Interviewer: The target is 6-carboxy-5,6,7,8-tetrahydropterin synthase from Planctomycetota: MSDSAAPAVYRVEVSKEAFTFAAAHFITFAKDICERIHGHNYGVRVTVEGPLDENRYVVDFIALRDAVLEITSQLDHHVLLPTDHQEIIVSQDERETTARFRDRRWVFPNEDCVLLPVINTTAEEIARVILEQIRERTRDKFGDAISMIEVAVDENCGQWGICRTAW

The starting minibinder is: SEAERRAALVRAAEAILAEARRRTGVPIERQPGPFFPPRMNSLLVLLTYRKGGIDTAIAWFLKPGDDQEAIARLVERIVRQ

This is the structural model for those sequences.
Amino acid sequence: MSDSAAPAVYRVEVSKEAFTFAAAHFITFAKDICERIHGHNYGVRVTVEGPLDENRYVVDFIALRDAVLEITSQLDHHVLLPTDHQEIIVSQDERETTARFRDRRWVFPNEDCVLLPVINTTAEEIARVILEQIRERTRDKFGDAISMIEVAVDENCGQWGICRTAW
Amino acid sequence: SEAERRAALVRAAEAILAEARRRTGVPIERQPGPFFPPRMNSLLVLLTYRKGGIDTAIAWFLKPGDDQEAIARLVERIVRQ
């Protein structure tokens, strides 16, 4: 049976200086530690796999690039806050966003914050959010031909958090 | 230059801090925050104080030309809560 030769799987990666965004955050680690707020210049790499289309491309690079640029522009210059963390409680009123962890709180102007549907604002979770938004924005253009998408987020000079999933 | 832009933002942050201290009488402190050059040209300002047993941080991205008086009023309002 020579496992009838699986069709070739093609892969493209896109990483550009323009995908970089600056954001501030803080996360919890260890049982009772919530770190101080700090910032990163996040890098973004997107990988897509699938068969070639009639023009011998996996994806429309322009559509992919434009989707990533729009997503990162919405994160850029913001404080990223988790909506699903069990101990970091985030609330908003008409002017300010407040995050609380035990006896500590942080207060931000609403316009400086992006609330992410994540448990912790780790590079891995940010990568997942970006991946989901790429999928949502490009489903019409890419259809079901693509087999896999991966987003990698670099917090600090090659420390990547990665989310990879079937399309 | 980048150093001059950062220094200007630090001066603005210190002016805001001074005004917030004056308006509230609270010993607010500014903590070091990242500066995001060259594309962003902004400083993450981080002000901290303790009141009523709660440690509070107020933070925002300060950019050149931001209205310092409006920000000082925002800080004052939050501190007085």
């Amino acid at each position: 049976m020579s496992d009838s030769a699986a069709p070739a799987v093609y892969r493209v990666e896109v990483s550009k200086e323009a995908f970089t965004f600056a954001a501030a955050h803080f996360i919890t680690f260890a049982k009772d530690i919530c770190e101080r707020i700090h910032g990163h210049n996040y890098g973004v790499r997107v990988t897509v796999e699938g068969p070639l289309d009639e023009n011998r491309y996996v994806v429309d690079f322009i559509a992919l690039r434009d989707a990533v640029l729009e997503i990162t522009s919405q994160l850029d210059h913001h404080v990223l806050l988790p909506t699903d963390h069990q101990e970091i409680i985030v609330s908003q009123d008409e002017r300010e966003t407040t995050a609380r962890f035990r006896d500590r709180r942080w207060v931000f102007p609403n316009e400086d914050c992006v609330l992410l549907p994540v448990i912790n604002t780790t590079a891995e979770e940010i990568a997942r959010v970006i991946l989901e938004q790429i999928r949502e924005r490009t489903r019409d253009k890419f259809g079901d031909a693509i087999s896999m998408i991966e987003v990698a987020v670099d917090e600090n000079c090659g420390q990547w958090g990665i989310c990879r999933t079937a399309w | 230059s980048e150093a001059e832009r950062r220094a200007a933002l630090v001066r603005a942050a210190e002016a805001i801090l001074a005004e917030a201290r004056r308006r509230t009488g609270v010993p607010i402190e500014r903590q070091p925050g990242p500066f995001f050059p060259p594309r962003m040209n902004s400083l993450l300002v981080l002000l901290t104080y303790r009141k009523g047993g709660i440690d509070t941080a107020i933070a925002w991205f300060l950019k050149p030309g931001d209205d310092q008086e409006a920000i000082a009023r925002l800080v004052e309002r939050i501190v007085r809560q």

Designer: All structures and outcomes here are inferred from computational predictions, not measured.

Interviewer: Suppose R77H goes into the binder. What happens to binding?

Designer: It is predicted to weaken sharply. Arg77, in the binder's second helix, forms a salt bridge with the target's Glu96, despite the like charge of target Arg95 nearby. With histidine, no reliable bound arrangement emerges, perhaps because this shorter, mostly neutral side chain cannot sustain the bridge.

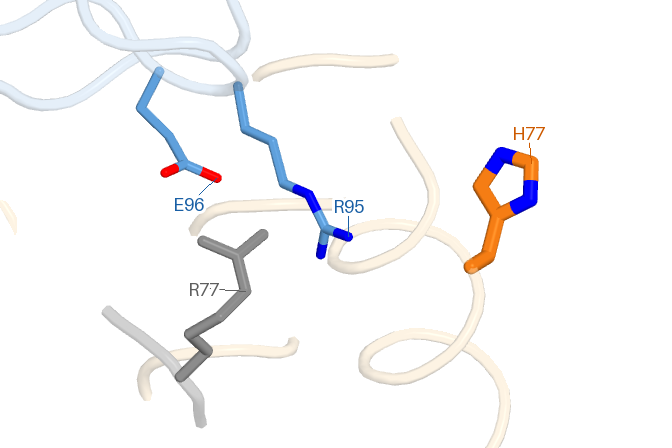
R77H is overlaid on the earlier pose beside target Arg95 and Glu96, with the old side chain gray, the new one orange and target residues blue. The close-ups each come from a single predicted structure, whose polar contacts are dashed; some don't hold up in repeat predictions, and the text doesn't count them.

Interviewer: True or false: the T56D variant binds about as well as the working design?

Designer: False; it is predicted to bind far worse. Thr56, on the binder's second strand, hydrogen-bonds to the target's Arg105 and rests against it. Aspartate might seem a good partner for arginine, but the variant's placement becomes uncertain. Threonine's branched, strand-favoring shape may matter more than charge.

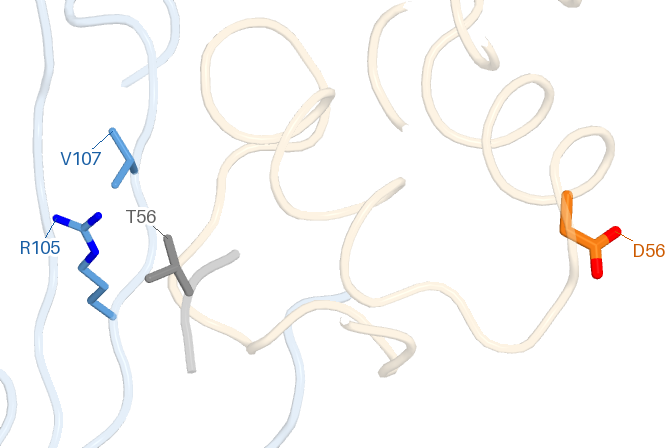
T56D is overlaid on the earlier pose near target Arg105 and Val107.

Interviewer: How does S42D look for binding?

Designer: Poor, with a large predicted loss. The binder's loop residue Ser42 hydrogen-bonds to the target's His77. Aspartate adds bulk and charge, either of which could explain why no convincing complex emerges.

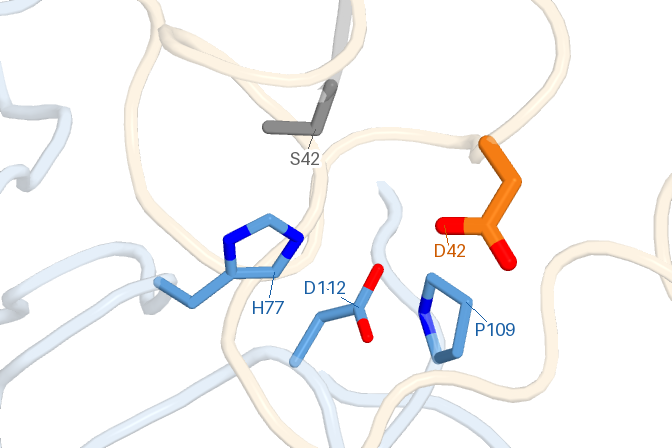
S42D is overlaid on the earlier pose near target His77, Pro109 and Asp112.

Interviewer: Would you estimate that Y49Q improves, impairs or maintains binding?

Designer: I expect it to impair binding severely. Tyr49, on the binder's first strand, hydrogen-bonds to the target's Arg105. Glutamine can form hydrogen bonds too, yet the binder's position becomes unclear, suggesting that the ring's reach or rigidity matters.

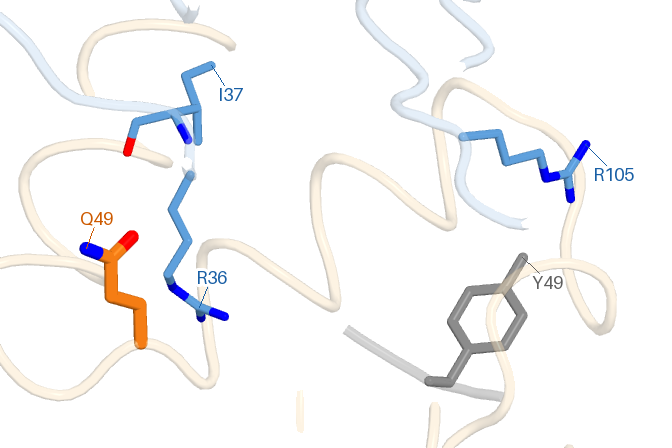
Y49Q is overlaid on the earlier pose near target Arg36, Ile37 and Arg105.

Interviewer: What happens if W60N is introduced?

Designer: Predicted binding falls steeply. Trp60, on the binder's second strand, lies against the target's Pro109. Small, polar asparagine probably cannot replace that broad aromatic surface, and the variant has no dependable docking arrangement.

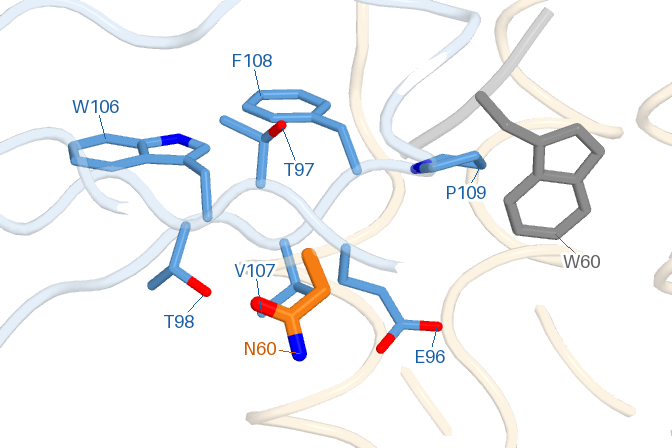
W60N is overlaid on the earlier pose near target residues including Trp106, Phe108 and Pro109.

Interviewer: Is it true that S42N leaves binding about equal?

Designer: No, it is modelled as far worse. The hydrogen bond from binder Ser42 to target His77 is again at stake, and again the complex is uncertain. Since neutral asparagine fares badly too, this position may need serine's small size or precise geometry.

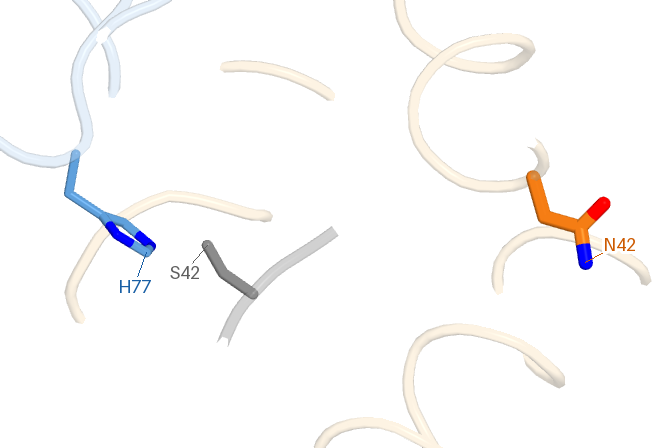
S42N is overlaid on the earlier pose beside target His77.

Interviewer: How does I58Q look?

Designer: Poor; predicted binding deteriorates greatly. Ile58, on the binder's second strand, only grazes the target's Val107, so contacts hardly explain why the variant cannot be placed reliably. Isoleucine may support the strand itself. The starting sequence remains the working design.

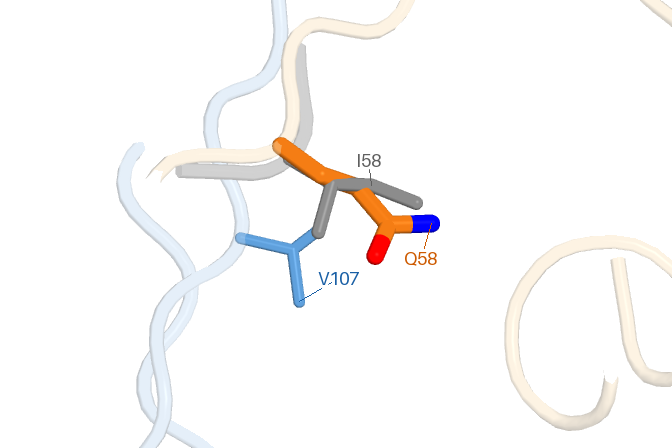
I58Q is shown beside target Val107.

Interviewer: What is your estimate for L74M?

Designer: A large predicted improvement, so this becomes the working design. Leu74, in the binder's second helix, scarcely reaches the target's Glu96 and Pro109, whereas methionine settles against Pro109. Its longer, flexible side chain plausibly fits that nonpolar ring better.

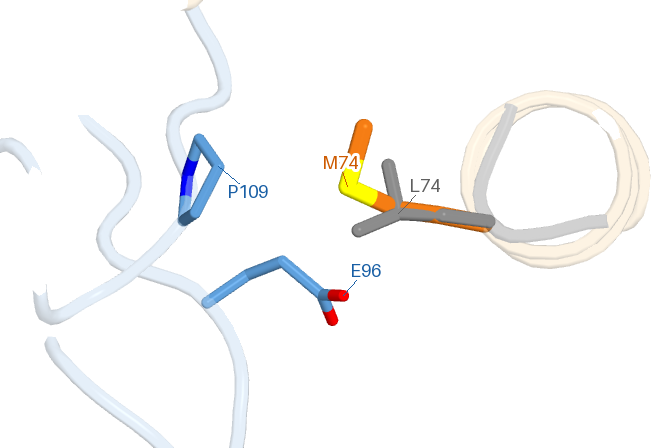
L74M is shown with target Glu96 and Pro109.

Interviewer: Suppose this round adds M40H. What follows?

Designer: Binding is expected to improve, and the edit is kept. In the binder's loop, Met40 lies against the target's Ala22 and His77. Histidine keeps the His77 contact and both touches and hydrogen-bonds to target Asp76, so a polar ring seems to suit this spot. Elsewhere, binder Phe36 gains contact with target Ala22, and binder Phe61 with target Val79.

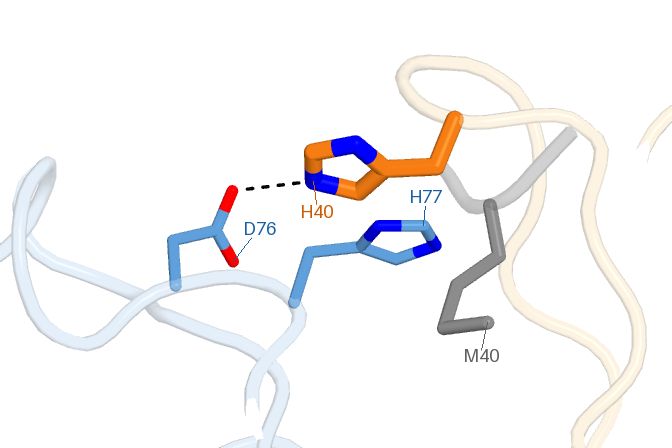
M40H is shown with target Asp76 and His77, with the old binder overlaid on the new pose.

Interviewer: True or false: the F36L variant and the working design bind about equally?

Designer: True, as predicted. Leucine in this binder loop gives up Phe36's contact with target Ala22 and finds no stable partner. Packing also lapses between binder Ser42 and target His77, and between binder Phe61 and target Val79. These contacts seem dispensable, though the working design keeps Phe36.

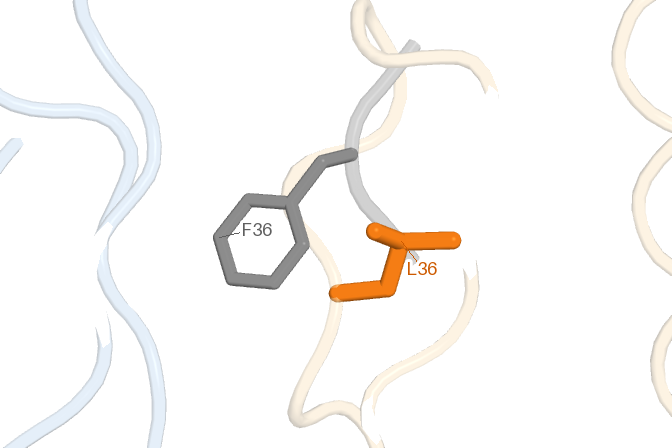
F36L is shown with the old binder overlaid on the new pose and no target residue close enough to draw.

Interviewer: How does P34L look for binding?

Designer: Promising: predicted binding improves, and the edit is carried forward. The binder's Pro34 only brushes target Gly39, and leucine has no consistent target contact, so the benefit may come from letting the loop rearrange. Binder Gln31 gains a hydrogen bond to target Arg36, and binder Phe35 settles on target Ala22 and Gly39. The packing contacts lost in the previous round disappear here too.

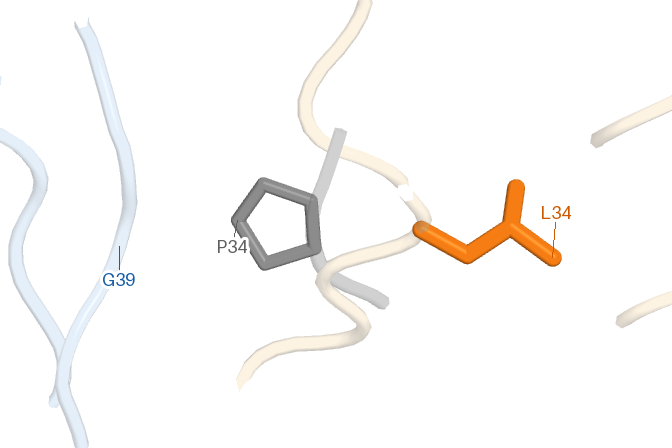
P34L is shown near target Gly39.

Interviewer: Does I58W improve, impair or maintain binding?

Designer: It is expected to impair it, so the binder keeps Ile58. Tryptophan makes fuller contact with target Val107, but binder Tyr49 loses its hydrogen bond to target Arg105. Together with I58Q, this suggests that a moderately sized, nonpolar side chain suits the position.

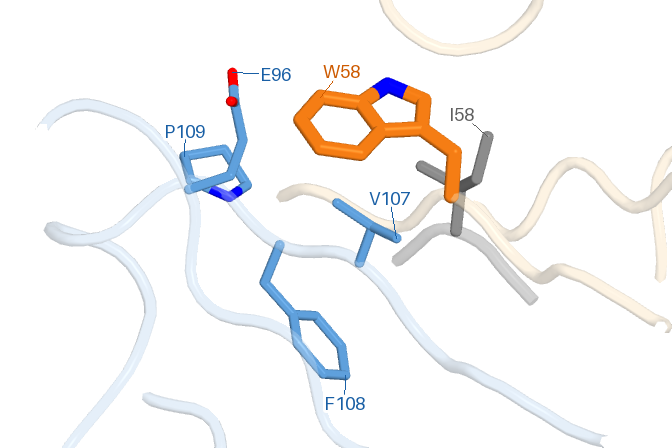
I58W is shown with target Glu96, Val107, Phe108 and Pro109.

Interviewer: Suppose the binder carries R39V. What happens?

Designer: Predicted binding weakens, so the edit is dropped. The binder's loop residue Arg39 hydrogen-bonds to both backbone and side chain of target Thr20. Valine's side chain cannot do that and merely skims target His77. Binder Gln31 and Ile78 also lose hydrogen bonds to target Arg36 and Arg105 respectively, and binder His40 stops packing against target Asp76.

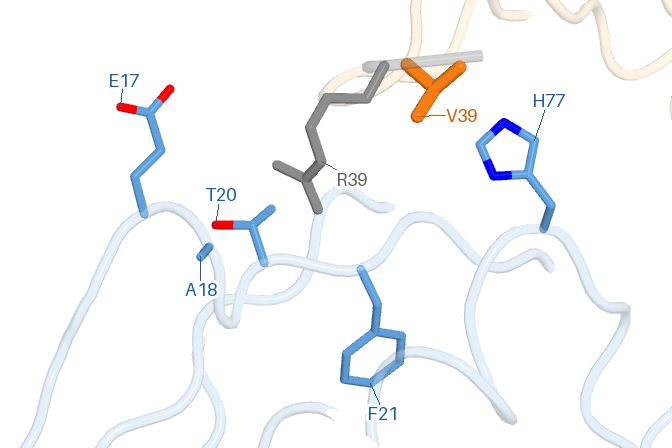
R39V is shown with target Glu17, Ala18, Thr20, Phe21 and His77.

Interviewer: The claim is that Q31A leaves binding about the same. True or false?

Designer: True, according to the prediction. The binder's loop residue Gln31 leans on target Arg36 and hydrogen-bonds to it, while alanine hardly reaches it. That bond therefore seems unlikely to explain the gain from P34L. Gln31 stays.

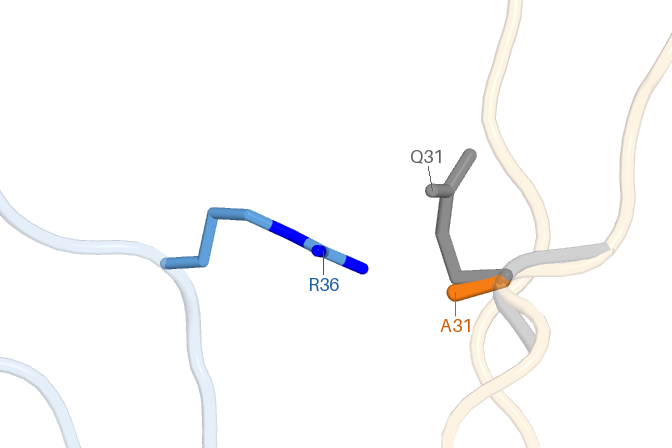
Q31A is shown beside target Arg36.

Interviewer: What is the outlook for I78V?

Designer: Unremarkable, with predicted binding about unchanged. In the binder's second helix, the shorter valine loses isoleucine's contact with target Glu96. It still meets target Val107 and keeps the backbone hydrogen bond to target Arg105, which may be enough. The edit is not adopted.

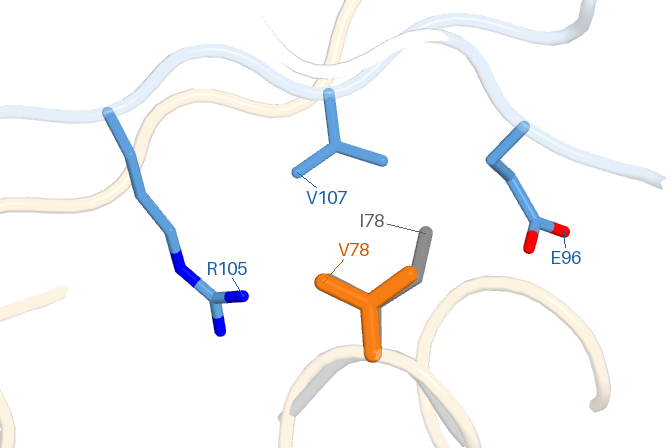
I78V is shown with target Glu96, Arg105 and Val107.

Interviewer: What effect would you estimate for G53I?

Designer: I expect it to maintain binding. Gly53, in the loop before the binder's second strand, is only just in touch with target Asp103. Isoleucine makes closer contact, but a nonpolar group probably gains little beside a carboxylate. Glycine remains.

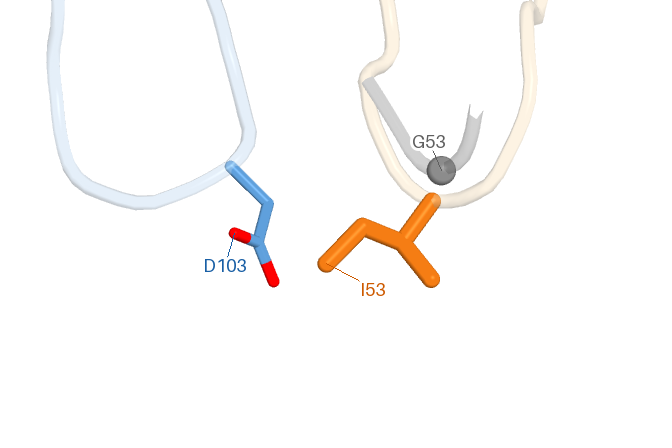
G53I is shown beside target Asp103.

Interviewer: If R39K is introduced, what happens to binding?

Designer: Little change is predicted, and the binder retains Arg39. Lysine hydrogen-bonds to the backbone of target Ala18 and Thr20, giving up the bond to the Thr20 side chain. Binder Pro37 gains contact with target Ala22, while binder His40 loses packing against target Asp76. Set against valine, this suggests that a long, positive hydrogen-bond donor is what counts.

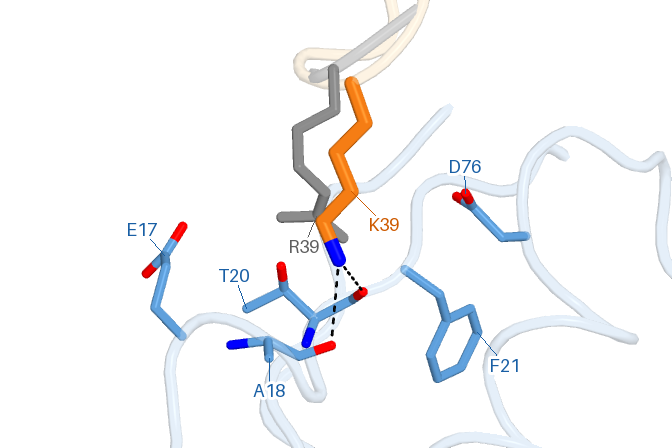
R39K is shown with target Glu17, Ala18, Thr20, Phe21 and Asp76.

Interviewer: True or false: A57D binds about as well as the working design?

Designer: True, as modelled, so it is not carried forward. Ala57, on the binder's second strand, pairs through its backbone with target Arg105 and Val107 and touches target Trp106. Aspartate preserves all that, adding salt bridges to target Arg36 and Arg104 and a hydrogen bond to Trp106. However, binder Gln31 loses its bond to Arg36. The cost of stripping water from the charges may offset the new interactions.

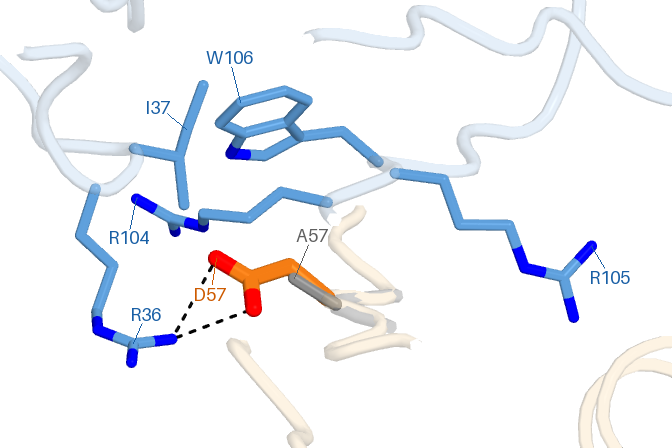
A57D is shown with target Arg36, Ile37, Arg104, Arg105 and Trp106.

Interviewer: Which design ranks best overall?

Designer: The one combining L74M, M40H and P34L, which is predicted to bind far better than the start. Its sequence is: SEAERRAALVRAAEAILAEARRRTGVPIERQPGLFFPPRHNSLLVLLTYRKGGIDTAIAWFLKPGDDQEAIARMVERIVRQ

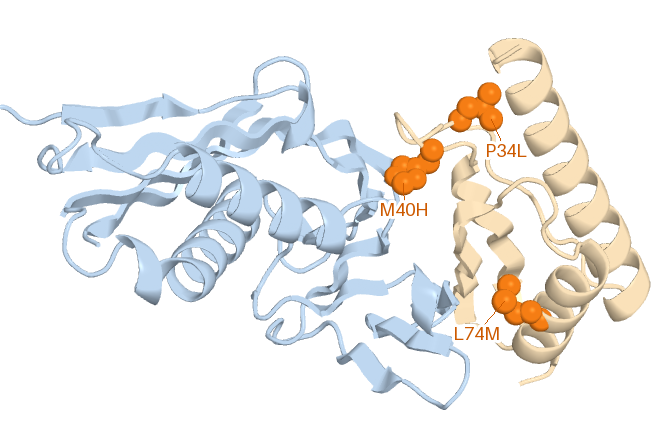
The whole final complex shows the target in pale blue and the binder in pale orange, with the side chains changed by P34L, M40H and L74M as orange spheres.

Interviewer: What does this target want from a binder?

Designer: The predictions favor a binder strand whose positions 55, 57 and 59 pair with the target's backbone at Asp103, Arg105 and Val107. Around it, they favor binder Tyr49 and Thr56 hydrogen-bonding to target Arg105, aromatic Trp60 and flexible Met74 against target Pro109, and positive Arg77 opposite target Glu96.

In the binder's loop, they favor small Ser42 beside target His77, histidine at 40 bonding to target Asp76, and arginine or lysine at 39 reaching target Thr20. Leucine is preferred to proline at 34, probably for an indirect reason.

They argue against aspartate or asparagine at binder position 42, valine at 39, and glutamine or tryptophan at 58, as well as Y49Q, T56D, W60N and R77H. Binder positions 31, 36, 53, 57 and 78 tolerate the edits tried, but extra contacts alone, even salt bridges, do not ensure better predicted binding.